The target was a bacterial GYD domain-containing protein.

Target sequence: MATYIILSKLGPHAFETPDGLKGIATLVREKLRKECPKATWVQSYGCMGSYDVVDIVESDDPQQIEKAVMIIRALGRSTTETLLATPWDEFLKAL

Starting nanobody, numbered sequentially along the chain: QVQLQESGGGLVQAGGSLRLSCAASGSISSANLVGWYRQAPGKQREFVAISYEDLSSYAGSVKGRFTISRDNAKNTVYLQMNSLEPEDTAVYYCNVHISSSLYWGQGTQVTVSA

Backbone model:
Amino acid sequence: MATYIILSKLGPHAFETPDGLKGIATLVREKLRKECPKATWVQSYGCMGSYDVVDIVESDDPQQIEKAVMIIRALGRSTTETLLATPWDEFLKAL
Amino acid sequence: QVQLQESGGGLVQAGGSLRLSCAASGSISSANLVGWYRQAPGKQREFVAISYEDLSSYAGSVKGRFTISRDNAKNTVYLQMNSLEPEDTAVYYCNVHISSSLYWGQGTQVTVSA
């Protein structure tokens, strides 16, 4: 089981009205549930700064993460960066 | 370039139904995100419904009463509006995302009387 951090920036046309973001987010969530059943969404955050959304996702199948990212990019009309993450204390123990 | 034309608006009593149509001058497919929005006098345009492939999403105020659908062979998007309330009174607009472009219709008036 590995942890991934997906950092997203909403594109200029990701939604057409402020309240429409809820609709897009719902469609993306439903598509992800259907297409990426082996990925577990641990937590999601709306952010201020360089990124608009941060998703913490766990899976033992990297292809589930790849598919999730492509859905977010295509349907969510976003750009993404994806990080493979290890808890800091676990990272230090492996040294 | 795609042109969109809404129709089917009008005056209806509360509790009634209307079906809006949005005819596109160009081809649309299930991979094109389509939507309905509305604007009441003095208010900002607000989200009503969107559809992509077999998925749909609705504003909370219309969920369970409105249904978005499409007929891609006829290049037409629909909004079935049931159990209409006076608060649904607005100009309704459709839109379609095709490639990197967003196209809007000119709107159709829906008026729901008490």

All structures and binding effects here are computed estimates, which only experiments could confirm.

The first mutant, L102F, changed a CDR3 leucine that rested against the target's E16. It was likely a major setback. No reliable bound pose emerged, perhaps because a rigid aromatic ring fitted poorly beside the charged glutamate.

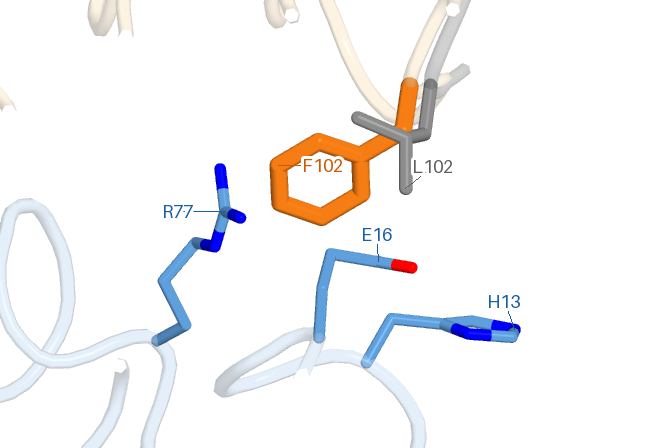
L102F near the target's H13, E16 and R77, with the old side chain gray, the new one orange and target residues blue. Only one of the repeated predictions is pictured each time, with dashes for its possible hydrogen bonds; the discussion ignores those that don't recur across predictions.

N32D changed a CDR1 asparagine that had no lasting contact with the target. In this variant, the predicted interaction was preserved. The aspartate also stayed clear of the target, which probably explained why its charge mattered little.

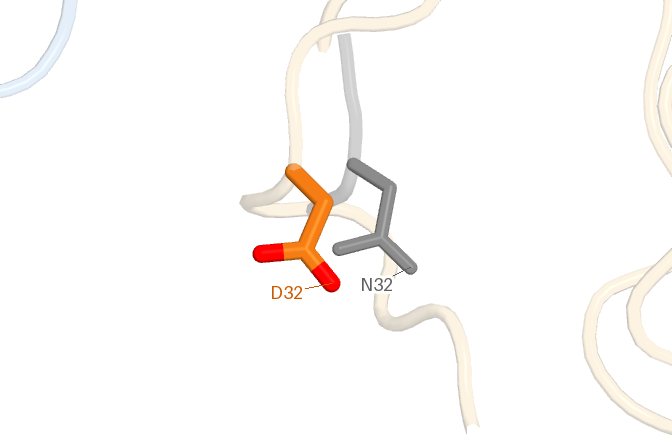
N32D, with no target residue close enough to be drawn.

L55Q replaced a CDR2 leucine lying against the target's E30 and K31. With it in place, the binder was predicted to fall far short of the incumbent, the best design so far. The complex could not be modelled reliably. Even charged side chains have hydrocarbon stems, and leucine may have covered these better than a polar amide could.

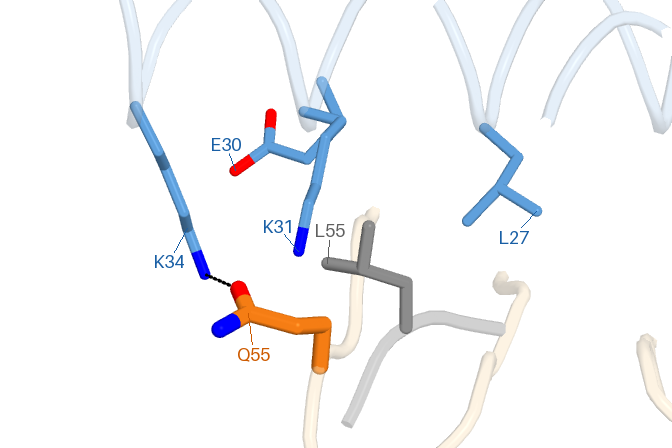
L55Q beside the target's L27, E30, K31 and K34.

S57G removed the side chain of a CDR2 serine that touched the target's G23 and L27. Its computed effect on binding was strongly detrimental, leaving no trustworthy pose. Glycine may have both opened a gap against the target helix and loosened the binder's backbone.

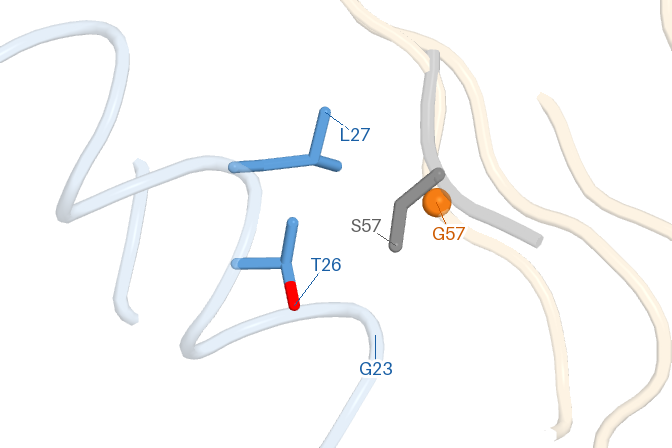
S57G beside the target's G23, T26 and L27.

L102Y returned to the leucine next to the target's E16. The prediction was sharply affinity-reducing, and the binder found no convincing placement. Tyrosine's hydroxyl did not rescue the ring, suggesting that aromatic bulk was the difficulty.

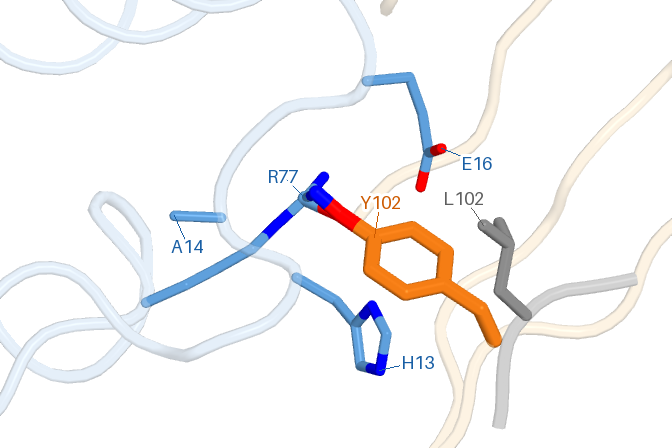
L102Y near the target's H13, A14, E16 and R77.

D54K reversed the charge of a CDR2 aspartate that formed a salt bridge with the target's K34. The modelled complex appeared far less stable than the incumbent's and had no well-defined arrangement. An attraction had presumably become a repulsion between lysines.

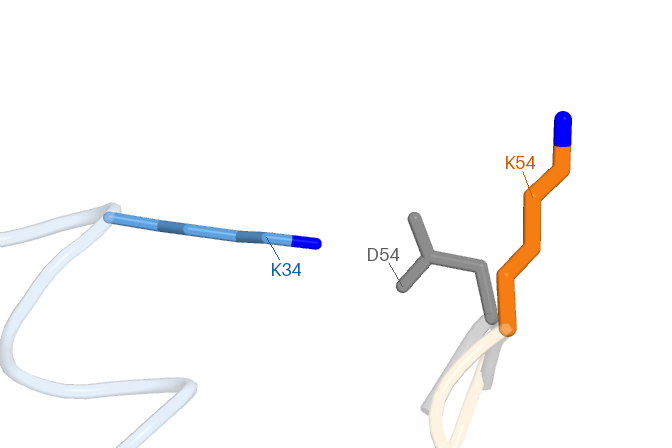
D54K beside the target's K34.

Y52G removed a CDR2 tyrosine that leaned on the target's L75. It was likely a severe setback, with no dependable pose. Losing the ring's hydrophobic contact could account for this, as could added flexibility in the loop.

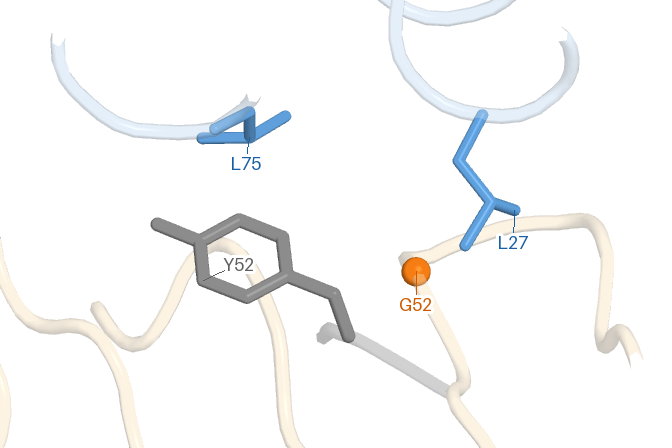
Y52G near the target's L27 and L75.

I50V shortened a CDR2 isoleucine nestled against the target's G23, I24 and L27. In this variant, the predicted interaction was strengthened, and it became the incumbent. Valine touched the same residues, so the contacts did not explain the gain. Being one carbon smaller, it may have fitted the helix more comfortably.

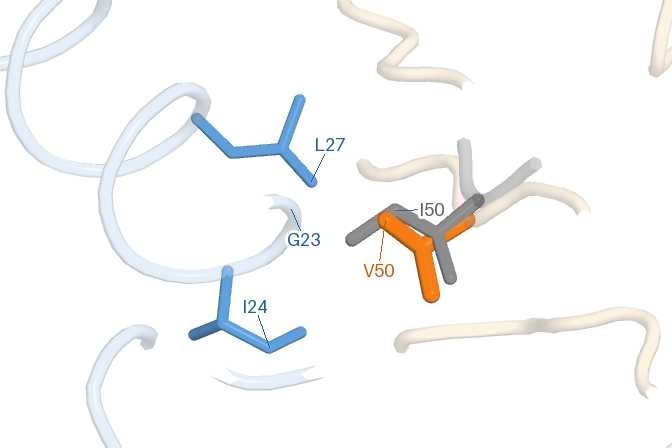
I50V against the target's G23, I24 and L27.

L102K, made on the I50V background, replaced the leucine that now touched the target's H13 as well as E16. With it in place, the binder was predicted to match the incumbent, which was retained. The lysine hydrogen-bonded to H13 and formed a salt bridge with E16, while the binder's H97 gained a hydrogen bond to E16. The cost of desolvating and immobilizing a long, charged side chain may have cancelled these gains.

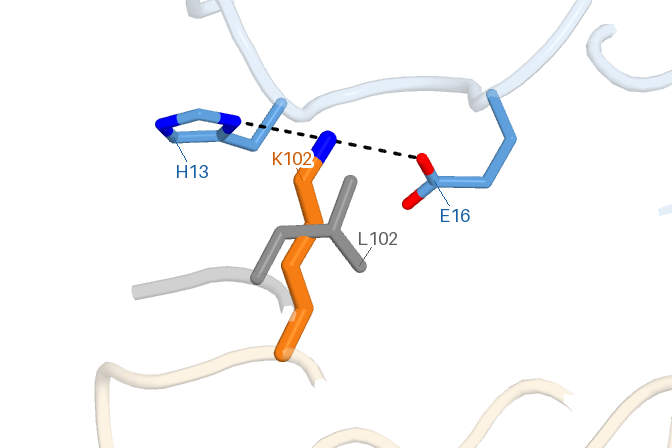
L102K beside the target's H13 and E16.

L55F put an aromatic ring in place of the leucine lying on the target's E30 and K31. Its computed effect on binding was highly detrimental, and no credible pose was found. Taken with L55Q, this suggested that the site needed leucine's shape as well as its hydrophobicity.

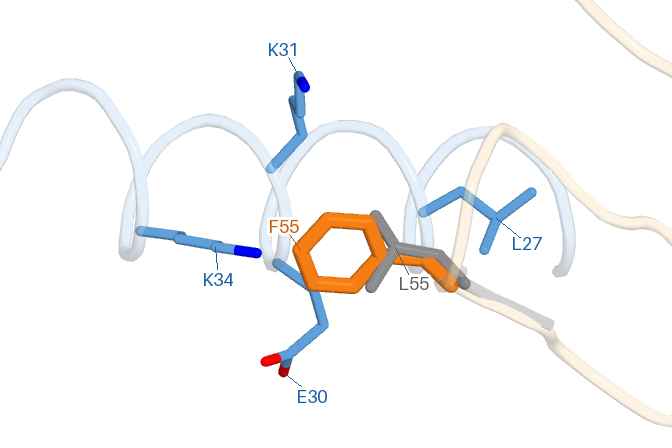
L55F beside the target's L27, E30, K31 and K34.

D54G deleted the carboxylate that paired with the target's K34. The prediction was affinity-reducing. Glycine made no persistent target contact, and the loss was milder than that of D54K on the earlier background. Both results fitted a useful salt bridge, whose removal cost less than its reversal.

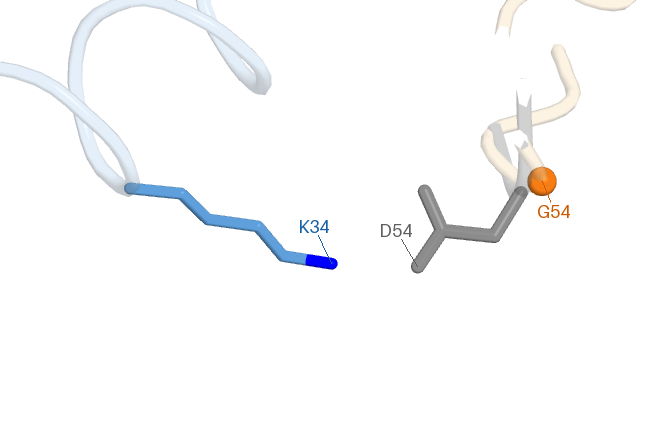
D54G beside the target's K34.

S57T added a methyl group to the serine, which in the incumbent touched the target's G23, T26 and L27 and hydrogen-bonded to the G23 backbone. The modelled complex appeared much less stable than the incumbent's. Threonine still met G23 and L27 but lost the hydrogen bond and the T26 contact. With glycine also disfavored, the space seemed closely matched to serine.

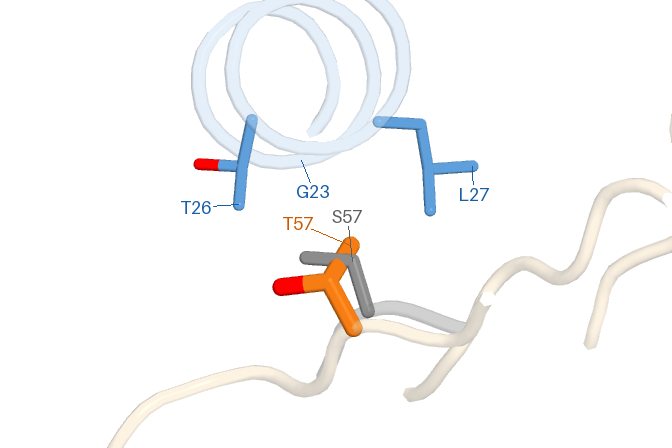
S57T beside the target's G23, T26 and L27.

N95D placed a negative charge at a CDR3 asparagine that only grazed the target's E16. It was likely a large setback. The aspartate held no contact, and elsewhere the binder's F47 lost its backbone hydrogen bond to the target's D19, V50 left the target's I24, and the binder's E46 moved away from D19. Repulsion from E16 may have shifted the whole binder.

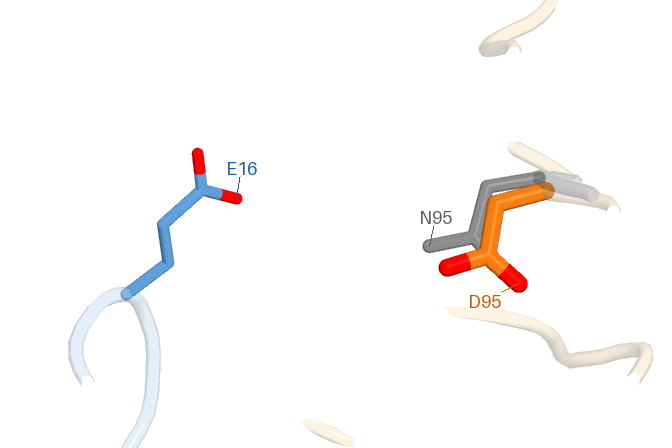
N95D near the target's E16.

L102S put a small polar residue in place of the leucine touching the target's H13 and E16. In this variant, the predicted interaction was strengthened, so L102S joined I50V in the incumbent. Serine kept the H13 contact and hydrogen-bonded to E16, and the binder's H97 also settled against E16 and hydrogen-bonded to it. A compact hydroxyl plausibly satisfied the glutamate without a ring's bulk or lysine's costs.

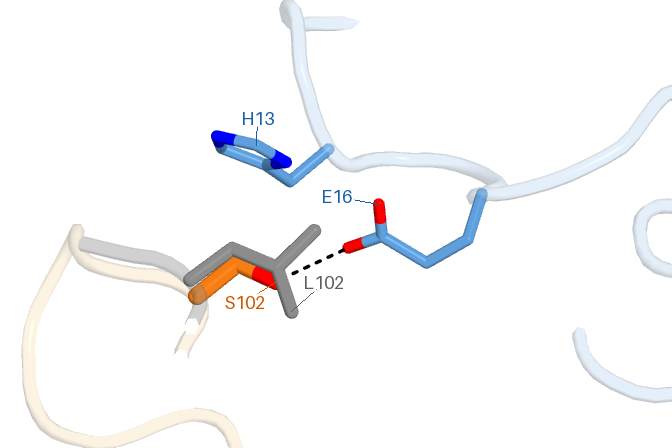
L102S beside the target's H13 and E16.

S57G was tried again on this new background, where the serine touched the target's G23, T26 and L27. With it in place, the binder was predicted to underperform the incumbent badly. Once more there was no reliable pose, so the gains elsewhere had apparently not made this serine dispensable.

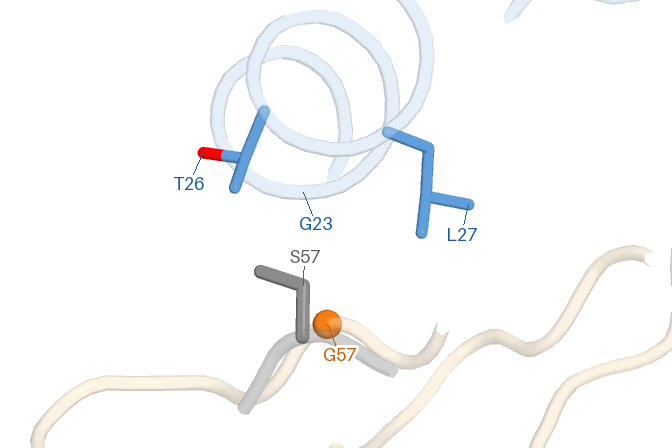
S57G near the target's G23, T26 and L27.

L55Q was also repeated, with the leucine now reaching the target's K34 in addition to E30 and K31. Its computed effect on binding was again strongly detrimental. The binder's placement was uncertain, reinforcing the inference that this stretch of helix preferred an aliphatic partner.

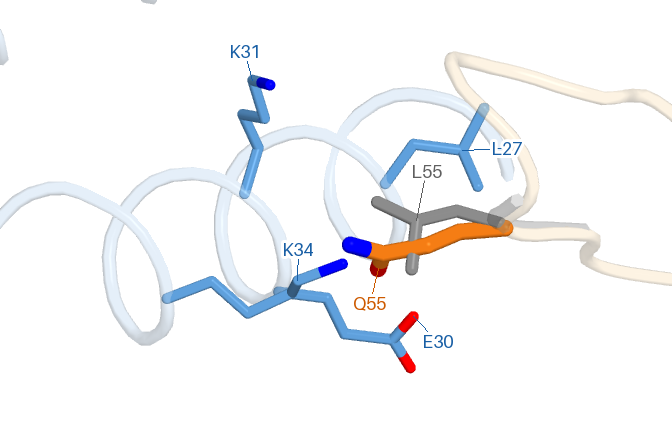
L55Q laid onto the earlier design's pose, beside the target's L27, E30, K31 and K34.

S100G trimmed a CDR3 serine that just brushed the target's H13. The prediction was affinity-neutral, and the incumbent stayed. Glycine made no regular contact, and the binder's H97 no longer packed against the target's E16. Neither lost contact seemed to have contributed much.

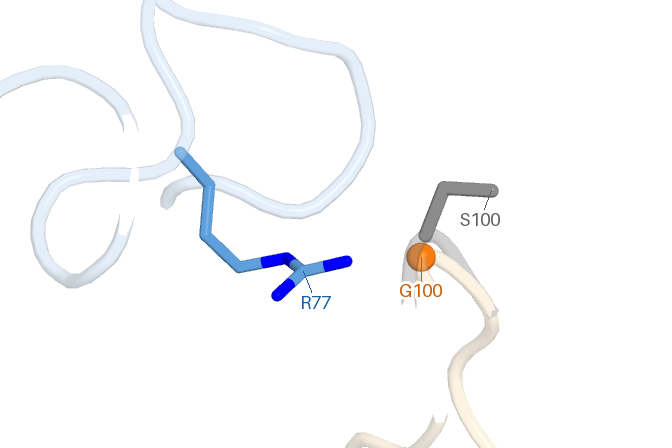
S100G near the target's R77.

H97R replaced a CDR3 histidine that touched the target's H13, E16 and R77 and hydrogen-bonded to E16 and R77. The modelled complex appeared more stable than the incumbent's, and H97R was carried forward. Arginine gave up E16, stayed against H13 and R77, and hydrogen-bonded to the target backbone at H13, A74 and L75. Its long reach and multiple donors suit backbone carbonyls, and these bonds probably outweighed the nearby positive charge of R77.

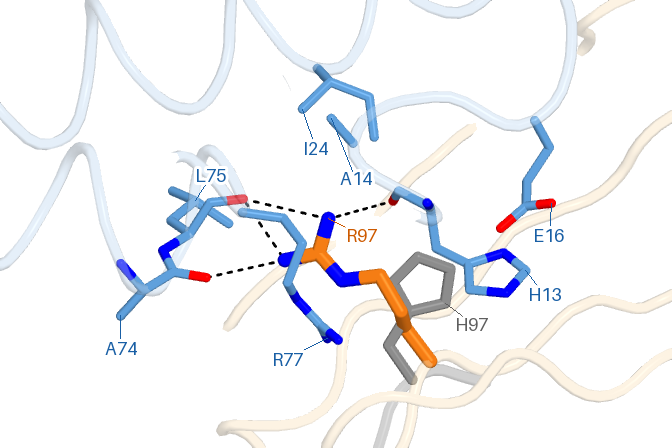
H97R among the target's H13, A14, E16, I24, A74, L75 and R77.

S102F replaced the serine that touched the target's H13 and hydrogen-bonded to E16. It was likely a major setback. Phenylalanine lay against E16 without the hydrogen bond and lost H13. The binder's R45, N95 and R97 also lost their packing against the target's T17, E16 and H13, respectively, although its S57 gained a hydrogen bond to the target's G23 backbone. The ring seemed to disturb its surroundings, consistent with the earlier aromatic mutants here.

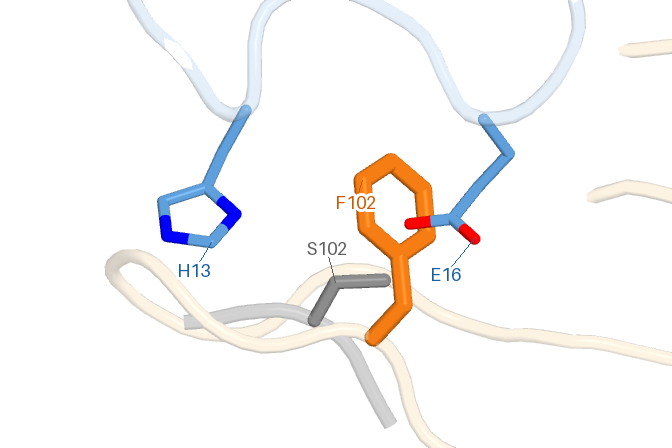
S102F beside the target's H13 and E16.

The best design overall was I50V/H97R/L102S, predicted to bind far better than the starting nanobody, with a confidently modelled interface.

Final sequence: QVQLQESGGGLVQAGGSLRLSCAASGSISSANLVGWYRQAPGKQREFVAVSYEDLSSYAGSVKGRFTISRDNAKNTVYLQMNSLEPEDTAVYYCNVRISSSSYWGQGTQVTVSA

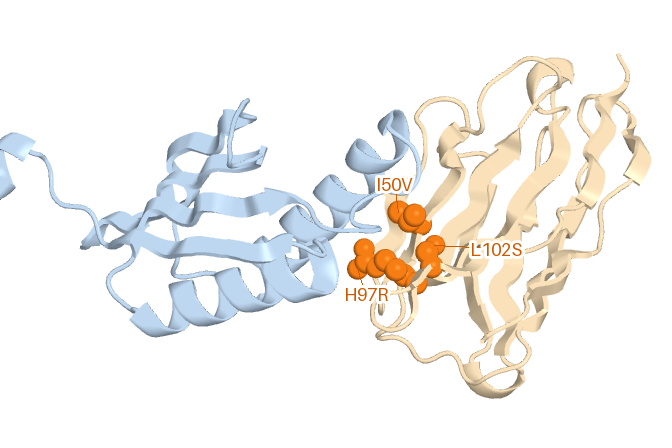
The final complex, with the target pale blue, the binder pale orange and the side chains that differ from the start as orange spheres.

Along the target helix from G23 to K34, the predictions favored a close fit from CDR2: valine at binder position 50, serine at 57, leucine at 55, and aspartate at 54 to pair with K34. They also favored keeping the binder's Y52 against the target's L75. The binder's E53 paired with the target's K31, and its framework residues Y37, R45, F47 and W104 covered the target's E16 to G23 region, but these were never mutated.

Around the target's H13 and E16 and the backbone of A74 and L75, the predictions favored hydrogen-bond donors from CDR3, a long arginine at 97 and a small serine at 102. Binder positions 32 and 100 tolerated the mutations tried. The changes to avoid, as predicted, were aromatic rings at 102 or 55, glutamine at 55, glycine at 52, 54 or 57, threonine at 57, and like charges at 54 facing the target's K34 or at 95 facing its E16.